# Tuning a minibinder against a Brachyspira winged helix-turn-helix protein

The target is a winged helix-turn-helix domain-containing protein from Brachyspira, and the sequence used here may represent only one domain of it.

Target sequence: MALLKYRDYDKYVLKFFYEINKPAHRKDTYKKLKEYTNTTEEDFNLITKNGYNKFNSRIHWSLVVLKKAQLIENIDKGIYQITDFGKKFYEENPNFDFKTLKEKTPYLENSKNNSDDDDIEEIEDENRNEIEKSIEEYYESVEKDILDRLQYMGDTMSIRALNLKIYV

The starting design is a 71-residue minibinder with three helices.

Starting sequence: DEIEEMREELEDDIDILVEDAKDVVDLDEEQARNLYRALIRILDKGIKENSEEEVMDELMDKYFQVLDDLQ

Folding the sequences together gives this model.
């Protein structure tokens, strides 16, 4: 059987943390997830062109998704556990898909989105706007200085031309 | 179109990957920005020619490469 797609592993990863009900290192998930998904030894060992394990990549993407959804949490580097919310979610939706995850968890609220409605997006946009304002103010200052210099040169040349005409 | 929707979805996921990297290894803000830029470049290069699954494989390859480099 071929590897499942990215995001299709989410329910199996949450099942793992639900059943173990204690902290586990991310690397401890792989064998059990192979069992849950009936993944052949051949598929379990598939690698990318760059030598990284395809199965492990899909599991880790799911860890990240589940963490963003607040269904699991880090308690140390690379060590995760199920949250109380994650337990309730799994019990109510044991066969959830990505659509259900997006609808019933704060995943979308915790994501960067196009409407700029989270605090992180607003802060970045505000910082970018401040930088753009500073650049615009600098260029406006330079433009004004150039214009003032050109007007001064025009006035000075008129005075010198008049003076030459008088002496001549 | 469907490519632009996929790009927006994966860009959001890239932000999550970068934030998770800070929880897996000691990643400072400059390293996080460099990882983000590298992942976005991979996304933009790959999305026109490759399937979503292939792009995600390349994103995860880069993610794990950075984690391995920092140990």
């Amino acid at each position: 059987m071929a590897l499942l797609k990215y995001r299709d592993y989410d329910k199996y990863v949450l099942k793992f943390f639900y059943e173990i009900n204690k902290p586990a290192h991310r690397k401890d998930t792989y064998k059990k997830l192979k069992e849950y998904t009936n993944t052949t030894e051949e598929d379990f060992n598939l690698i990318t062109k760059n030598g990284y394990n395809k199965f492990n990549s899909r599991i880790h993407w799911s860890l990240v998704v589940l963490k963003k959804a607040q269904l699991i949490e880090n308690i140390d580097k690379g060590i995760y556990q199920i949250t109380d919310f994650g337990k309730k979610f799994y019990e109510e939706n044991p066969n959830f898909d990505f659509k259900t995850l997006k609808e019933k968890t704060p995943y979308l609220e915790n994501s960067k989105n196009n409407s700029d409605d989270d605090d992180i997006e607003e802060i970045e946009d505000e910082n970018r706007n401040e930088i753009e304002k500073s650049i615009e103010e600098y260029y406006e200052s330079v433009e004004k200085d150039i214009l003032d210099r050109l007007q001064y040169m025009g006035d000075t040349m008129s005075i010198r031309a008049l003076n030459l005409k008088i002496y001549v | 179109d469907e490519i632009e929707e996929m790009r927006e979805e994966l860009e959001d996921d890239i932000d999550i990957l970068v934030e998770d990297a800070k929880d897996v290894v000691d990643l400072d803000e400059e390293q996080a920005r460099n990882l983000y830029r590298a992942l976005i470049r991979i996304l933009d290069k790959g999305i026109k020619e490759n399937s979503e699954e292939e792009v995600m494989d390349e994103l995860m390859d880069k993610y794990f490469q950075v984690l391995d480099d920092l140990q």

The site centers on a target helix carrying S57, R58, H60, W61, V64, K67 and K68. Around it lie target loops bearing K5, Y6 and R7, and T48, N50 and Y52, along with the region from N74 to Y80. Binder helices 1 and 3 face this surface.

All structures and binding effects described here are predicted by computer, not measured in a laboratory. Each mutant is built from the running best and compared with it. Mutations always refer to the binder.

## V24Q/E52Y

V24Q/E52Y is predicted to be advantageous and becomes the running best. In helix 3, binder E52 forms a salt bridge with target R7, whereas the tyrosine packs against that arginine. In helix 1, the glutamine, like the valine before it, only grazes the area around target K77 and Y80. The pose shifts, bringing binder I16 against target W61. This mutant alone cannot show which mutation matters more.

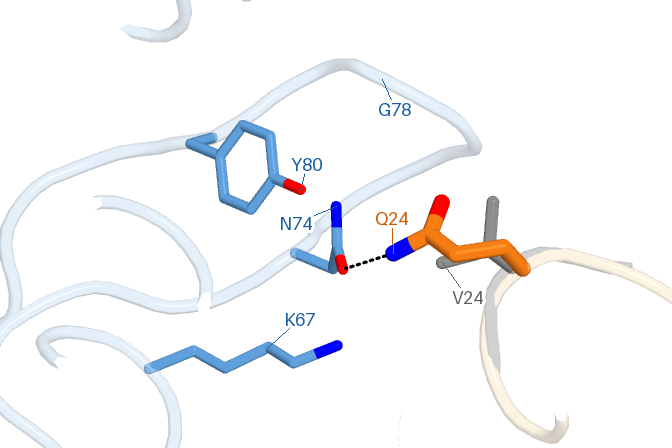
V24Q near target K67, N74, G78 and Y80, with the old side chain in gray, the new one in orange and target residues in blue. Only one of the repeated predictions is pictured each time, with dashes for its possible hydrogen bonds; the description keeps to bonds found in a majority of the models.

## M56I

M56I scores far below the running best. Both side chains at this helix 3 position pack on target Y6 and W61, but the binder shifts, and its I16 and M60 lose aromatic packing partners. A plausible inference is that flexible, unbranched methionine fits between the rings in a way that β-branched isoleucine cannot.

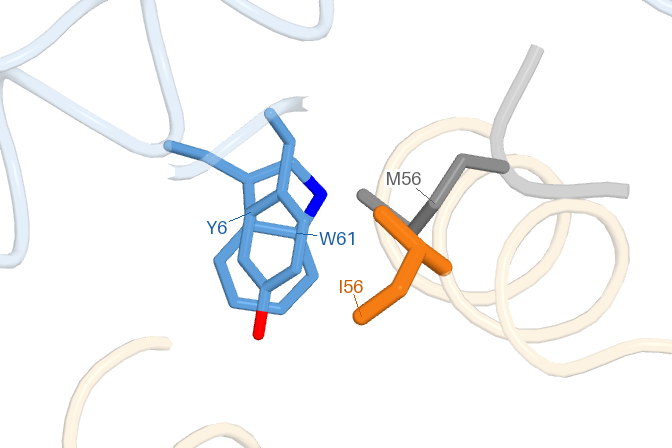
M56I with target Y6 and W61.

## D44A/M56F

Predicted binding is sharply reduced for D44A/M56F. The phenylalanine still packs on target Y6 and W61, while the alanine in helix 2 gains contact with target Y138. The two effects cannot be separated, but a rigid ring fitting poorly at binder position 56 would agree with the isoleucine result: being hydrophobic may not be enough.

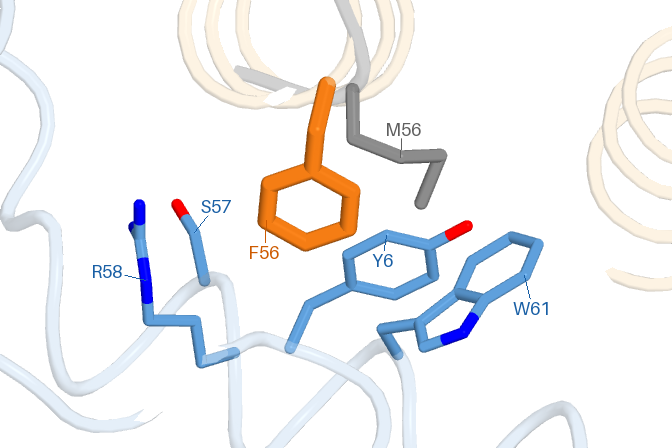
M56F with target Y6, S57, R58 and W61.

## E8R

E8R is predicted to bind more tightly and is carried forward. Neither side chain at this helix 1 position makes a lasting contact with the target, so the contacts do not explain the gain. Reversing a charge on this very acidic binder might ease repulsion within it, though that is conjecture.

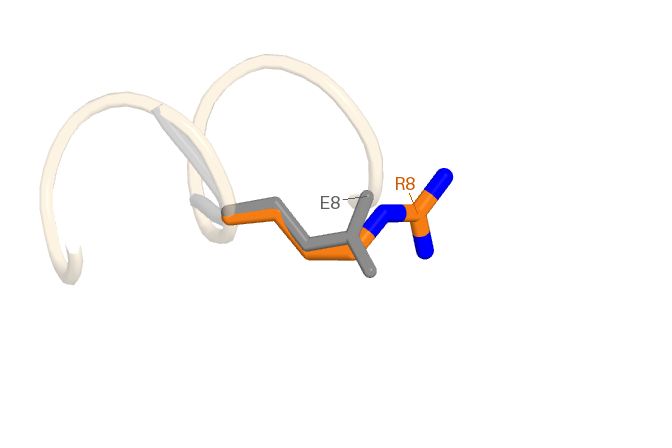
E8R, with no target residue close enough to be drawn.

## E9W/Y52W

E9W/Y52W is predicted to be very damaging. Binder E9 in helix 1 loses its salt bridge with target R7, and binder Y52 loses its packing on the same residue. Both tryptophans merely brush the arginine, and binder I16 comes away from target W61 and Y107. Giving up two partners of R7 at once may account for the drop.

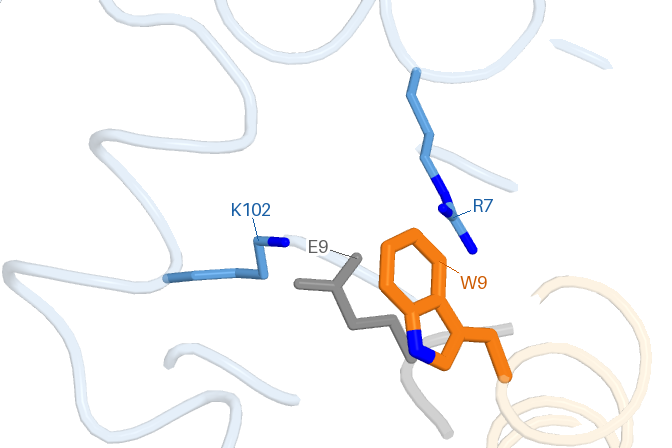
E9W with target R7 and K102.

## D15K/E53D/F64H/Q65K

Predicted binding is improved by D15K/E53D/F64H/Q65K, and all four mutations join the running best. In helix 3, D53 keeps the glutamate's packing on target K5 and Y6 and adds a hydrogen bond to the Y6 backbone and a salt bridge with target R58. Binder H64 preserves the phenylalanine's packing on target Y52, S57 and H60 while also hydrogen bonding to H60.

Binder K65 gives up a backbone hydrogen bond to target Y52, and position 15 has no steady contact either way. The added polar bonds could explain the gain, but no single mutation can be credited.

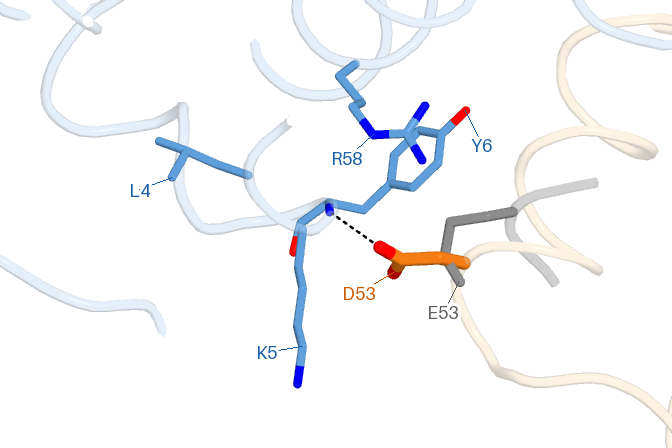
E53D with target L4, K5, Y6 and R58.

## D13N/D20Y

D13N/D20Y is predicted to be tolerated, with no clear gain, so the running best stands. Both positions lie in helix 1. The asparagine keeps packing on target W61 but loses the salt bridge with target R7. The tyrosine trades a salt bridge with target K67 for hydrogen bonds to target H60 and Y80, and packs on H60, V64 and K67. Gains and losses may roughly cancel.

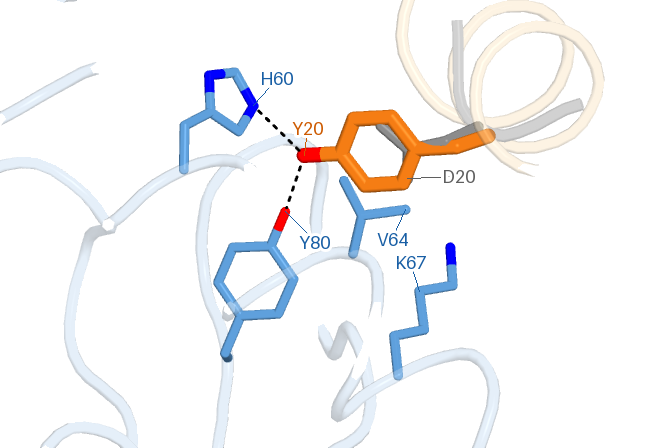
D20Y with target H60, V64, K67 and Y80.

## R37K

R37K leaves predicted binding essentially unchanged and is not kept. The arginine in helix 2 packs on target I123, while the lysine finds no steady partner. That peripheral contact appears to contribute little.

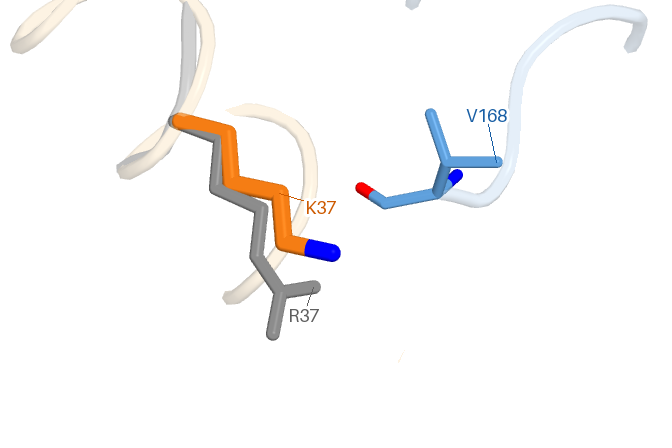
R37K with target V168.

## N34F/R37T/R41Q/D61R

The N34F/R37T/R41Q/D61R mutant is predicted to bind much more weakly. The first three mutations lie in helix 2 and have at most glancing contact afterward. In helix 3, binder D61 hydrogen bonds to target T48 and N50. Arginine loses both bonds and retains only packing on target N50 and Y52. This makes D61R the likeliest cause, although it is not tested alone.

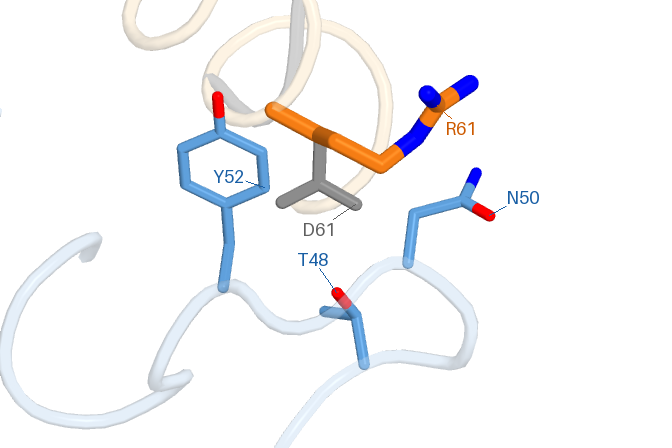
D61R with target T48, N50 and Y52.

## D57H

D57H is predicted to be severely damaging. Binder D57, in helix 3, hydrogen bonds to target Y6, packs on T48 and forms a salt bridge with R58. Histidine packs on Y6 and T48 but makes neither polar interaction, and the binder adopts a different pose. A small, negatively charged side chain here probably helps hold the helix in place.

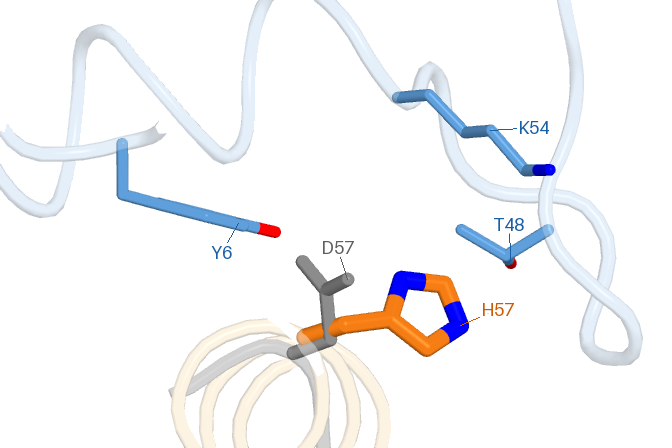
D57H with target Y6, T48 and K54.

## D61V

D61V scores below the running best. Valine packs on target T48, N50 and Y52 as aspartate does, but its side chain cannot hydrogen bond to T48 or N50. Since the mutation stands alone, it suggests that this target loop needs a polar partner as well as packing, consistent with the arginine mutant that loses the same bonds.

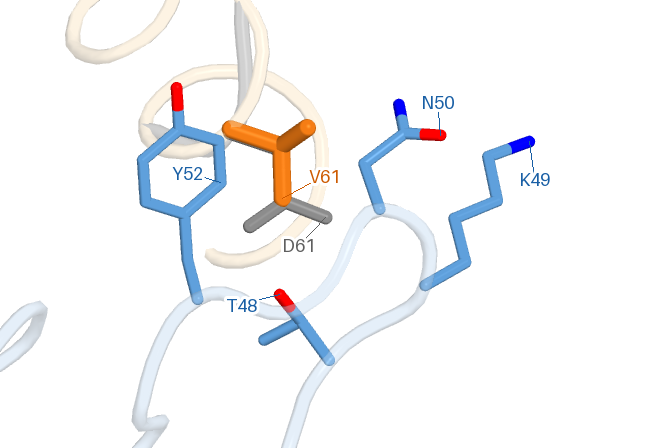
D61V with target T48, K49, N50 and Y52.

## E9Q/K15S/Y52F/D53Q

With E9Q/K15S/Y52F/D53Q, predicted binding is greatly reduced. Binder Q9 loses the salt bridge with target R7. Binder F52 still packs on R7 but lacks the hydrogen bond that tyrosine makes to it in the running best. Binder Q53 keeps its contacts with target K5 and Y6 but loses the salt bridge with R58, and position 15 stays out of contact. The combined loss of polar bonds to two arginines may be responsible.

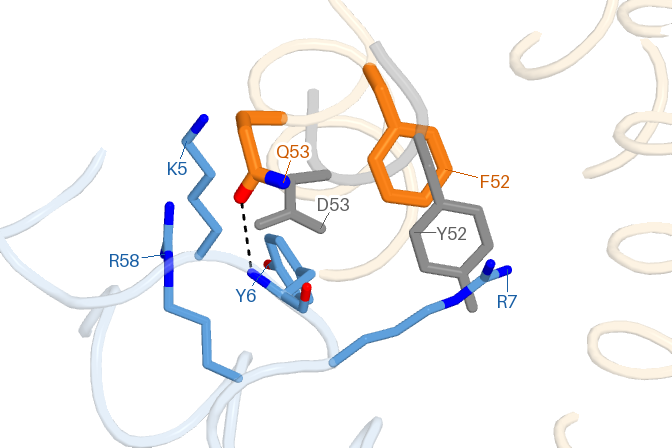
D53Q and Y52F with target K5, Y6, R7 and R58.

## D13L/Q24E

D13L/Q24E falls far below the running best in predicted binding. The leucine gives up the salt bridge with target R7 and packs on target W61, V64, V65, K68 and Y107, while neighboring binder I16 loses W61 and Y107. The glutamate swaps hydrogen bonds to target N74 and the G78 backbone for a salt bridge with target R26.

The earlier D13N mutant also loses the R7 bridge, without a net penalty. Displacement of I16 or the change at position 24 may therefore matter more.

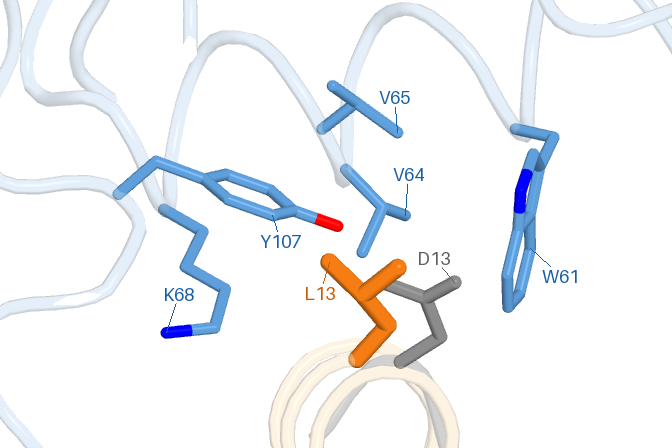
D13L with target W61, V64, V65, K68 and Y107.

## E9K/Y52F/D57T/D61T

E9K/Y52F/D57T/D61T is predicted to bind far more weakly. Binder positions 9 and 52 both let go of target R7, with the phenylalanine packing on target Y6 instead. Binder T57 hydrogen bonds to target Y6 and S57 but cannot form the salt bridge with R58. Binder T61 loses target T48 and N50. The pose is different, and with so many changes the blame cannot be assigned to one.

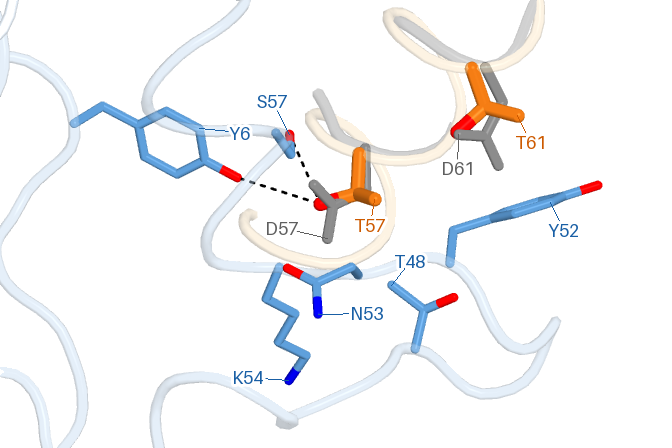
D57T and D61T with target Y6, T48, Y52, N53, K54 and S57.

## D12N/I40M

D12N/I40M scores about level with the running best and is set aside. In helix 1, the asparagine lightly touches target Y107 and L108, where the aspartate has no steady contact. Position 40, in helix 2, has none with either side chain. Both seem to lie outside the working interface.

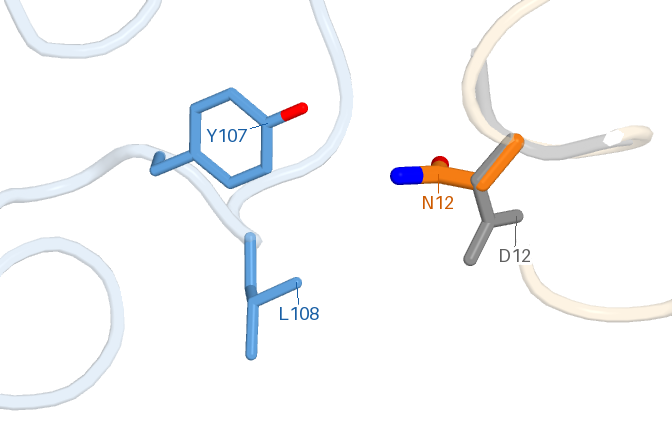
D12N with target Y107 and L108.

## D1S/D12N

Predicted binding is unchanged by D1S/D12N, which is not carried forward. The binder's first residue makes no lasting target contact before or after, and N12 again just skims target Y107 and L108. Removing these two negative charges brings no evident benefit, so the E8R gain is unlikely to reflect net charge alone.

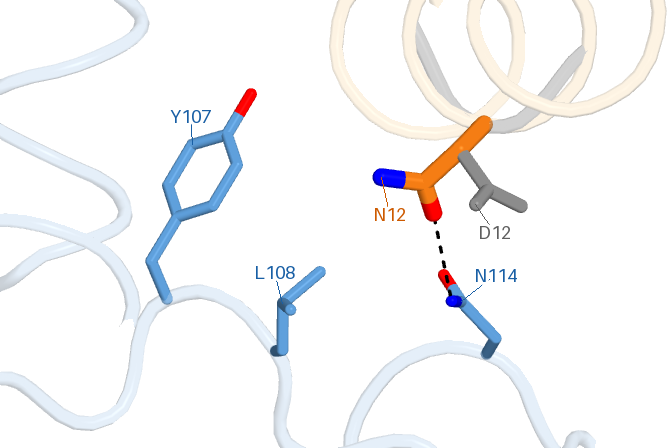
D12N with target Y107, L108 and N114.

## D20Y/L67M

D20Y/L67M is predicted to be neutral, and the running best stays. The tyrosine again replaces the salt bridge to target K67 with wider packing and hydrogen bonds to target H60 and Y80. In helix 3, methionine loses the leucine's faint contact with H60. Both D20Y mutants also lose the bridge from binder D53 to target R58, so that bridge appears dispensable in some settings.

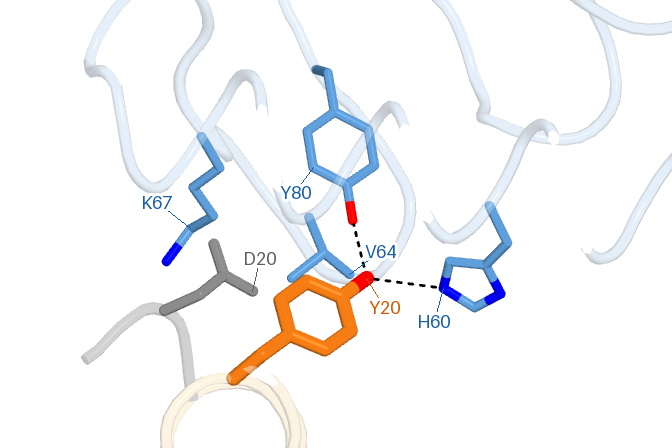
D20Y with target H60, V64, K67 and Y80.

## Y52E

Y52E, which restores the starting residue, is predicted to bind more weakly and is not kept. Glutamate regains a salt bridge with target R7 in place of tyrosine's packing and hydrogen bond, and binder I16 loses target W61. This single reversal supports a benefit from the tyrosine itself. A ring with a hydroxyl apparently suits this arginine better than an opposite charge does at this position.

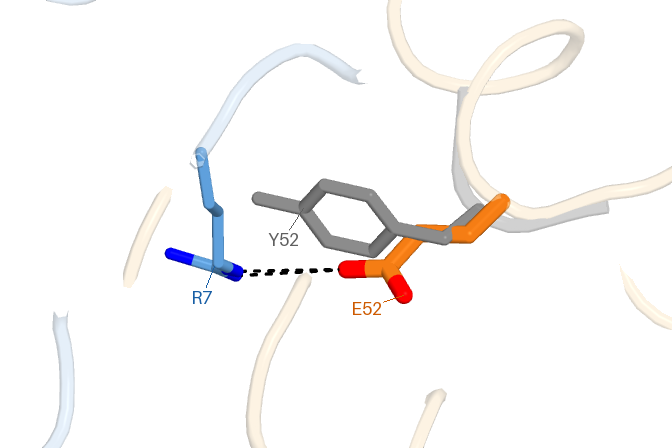
Y52E with target R7.

## The resulting design

The best design overall is E8R/D15K/V24Q/E52Y/E53D/F64H/Q65K. It scores far above the starting design, and its interface is predicted with confidence.

Final sequence: DEIEEMRRELEDDIKILVEDAKDQVDLDEEQARNLYRALIRILDKGIKENSYDEVMDELMDKYHKVLDDLQ

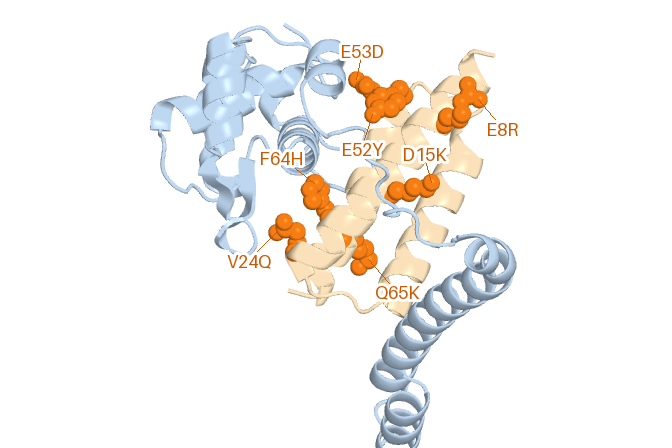
The final complex, with the target in pale blue, the binder in pale orange and side chains that differ from the start as orange spheres.

## What this target wants from a binder

The predictions favor a hydrophobic center on target Y6 and W61, supplied by binder M56, M60, I16 and L17. Position 56 does best with flexible methionine, while mutants with a branched or aromatic residue there fare much worse. Contact between binder I16 and target W61 is lost in several lower-scoring mutants and looks worth preserving.

Around that center, the predictions favor short acidic side chains on helix 3: binder D57 for target Y6 and R58, and binder D61 for target T48 and N50. Single mutations support both. Target R7 is best served by tyrosine at binder position 52, probably helped by binder E9, though that glutamate is never changed alone.

Binder D53 beside target K5, Y6 and R58, binder H64 against target H60, and binder Q24 beside target N74 and G78 belong to the favored design, but their separate contributions are unknown. The same holds for binder K15 and K65. Binder R8 is favored for reasons the contacts do not reveal.

There appears to be some freedom at binder positions 1, 12, 37, 40 and 67, and position 20 accepts aspartate or tyrosine. The predictions argue against reshaping position 56, removing the polar bonds at 57 and 61, or stripping target R7 of several partners at once. Extra hydrophobic contact is no guarantee of a better predicted binder.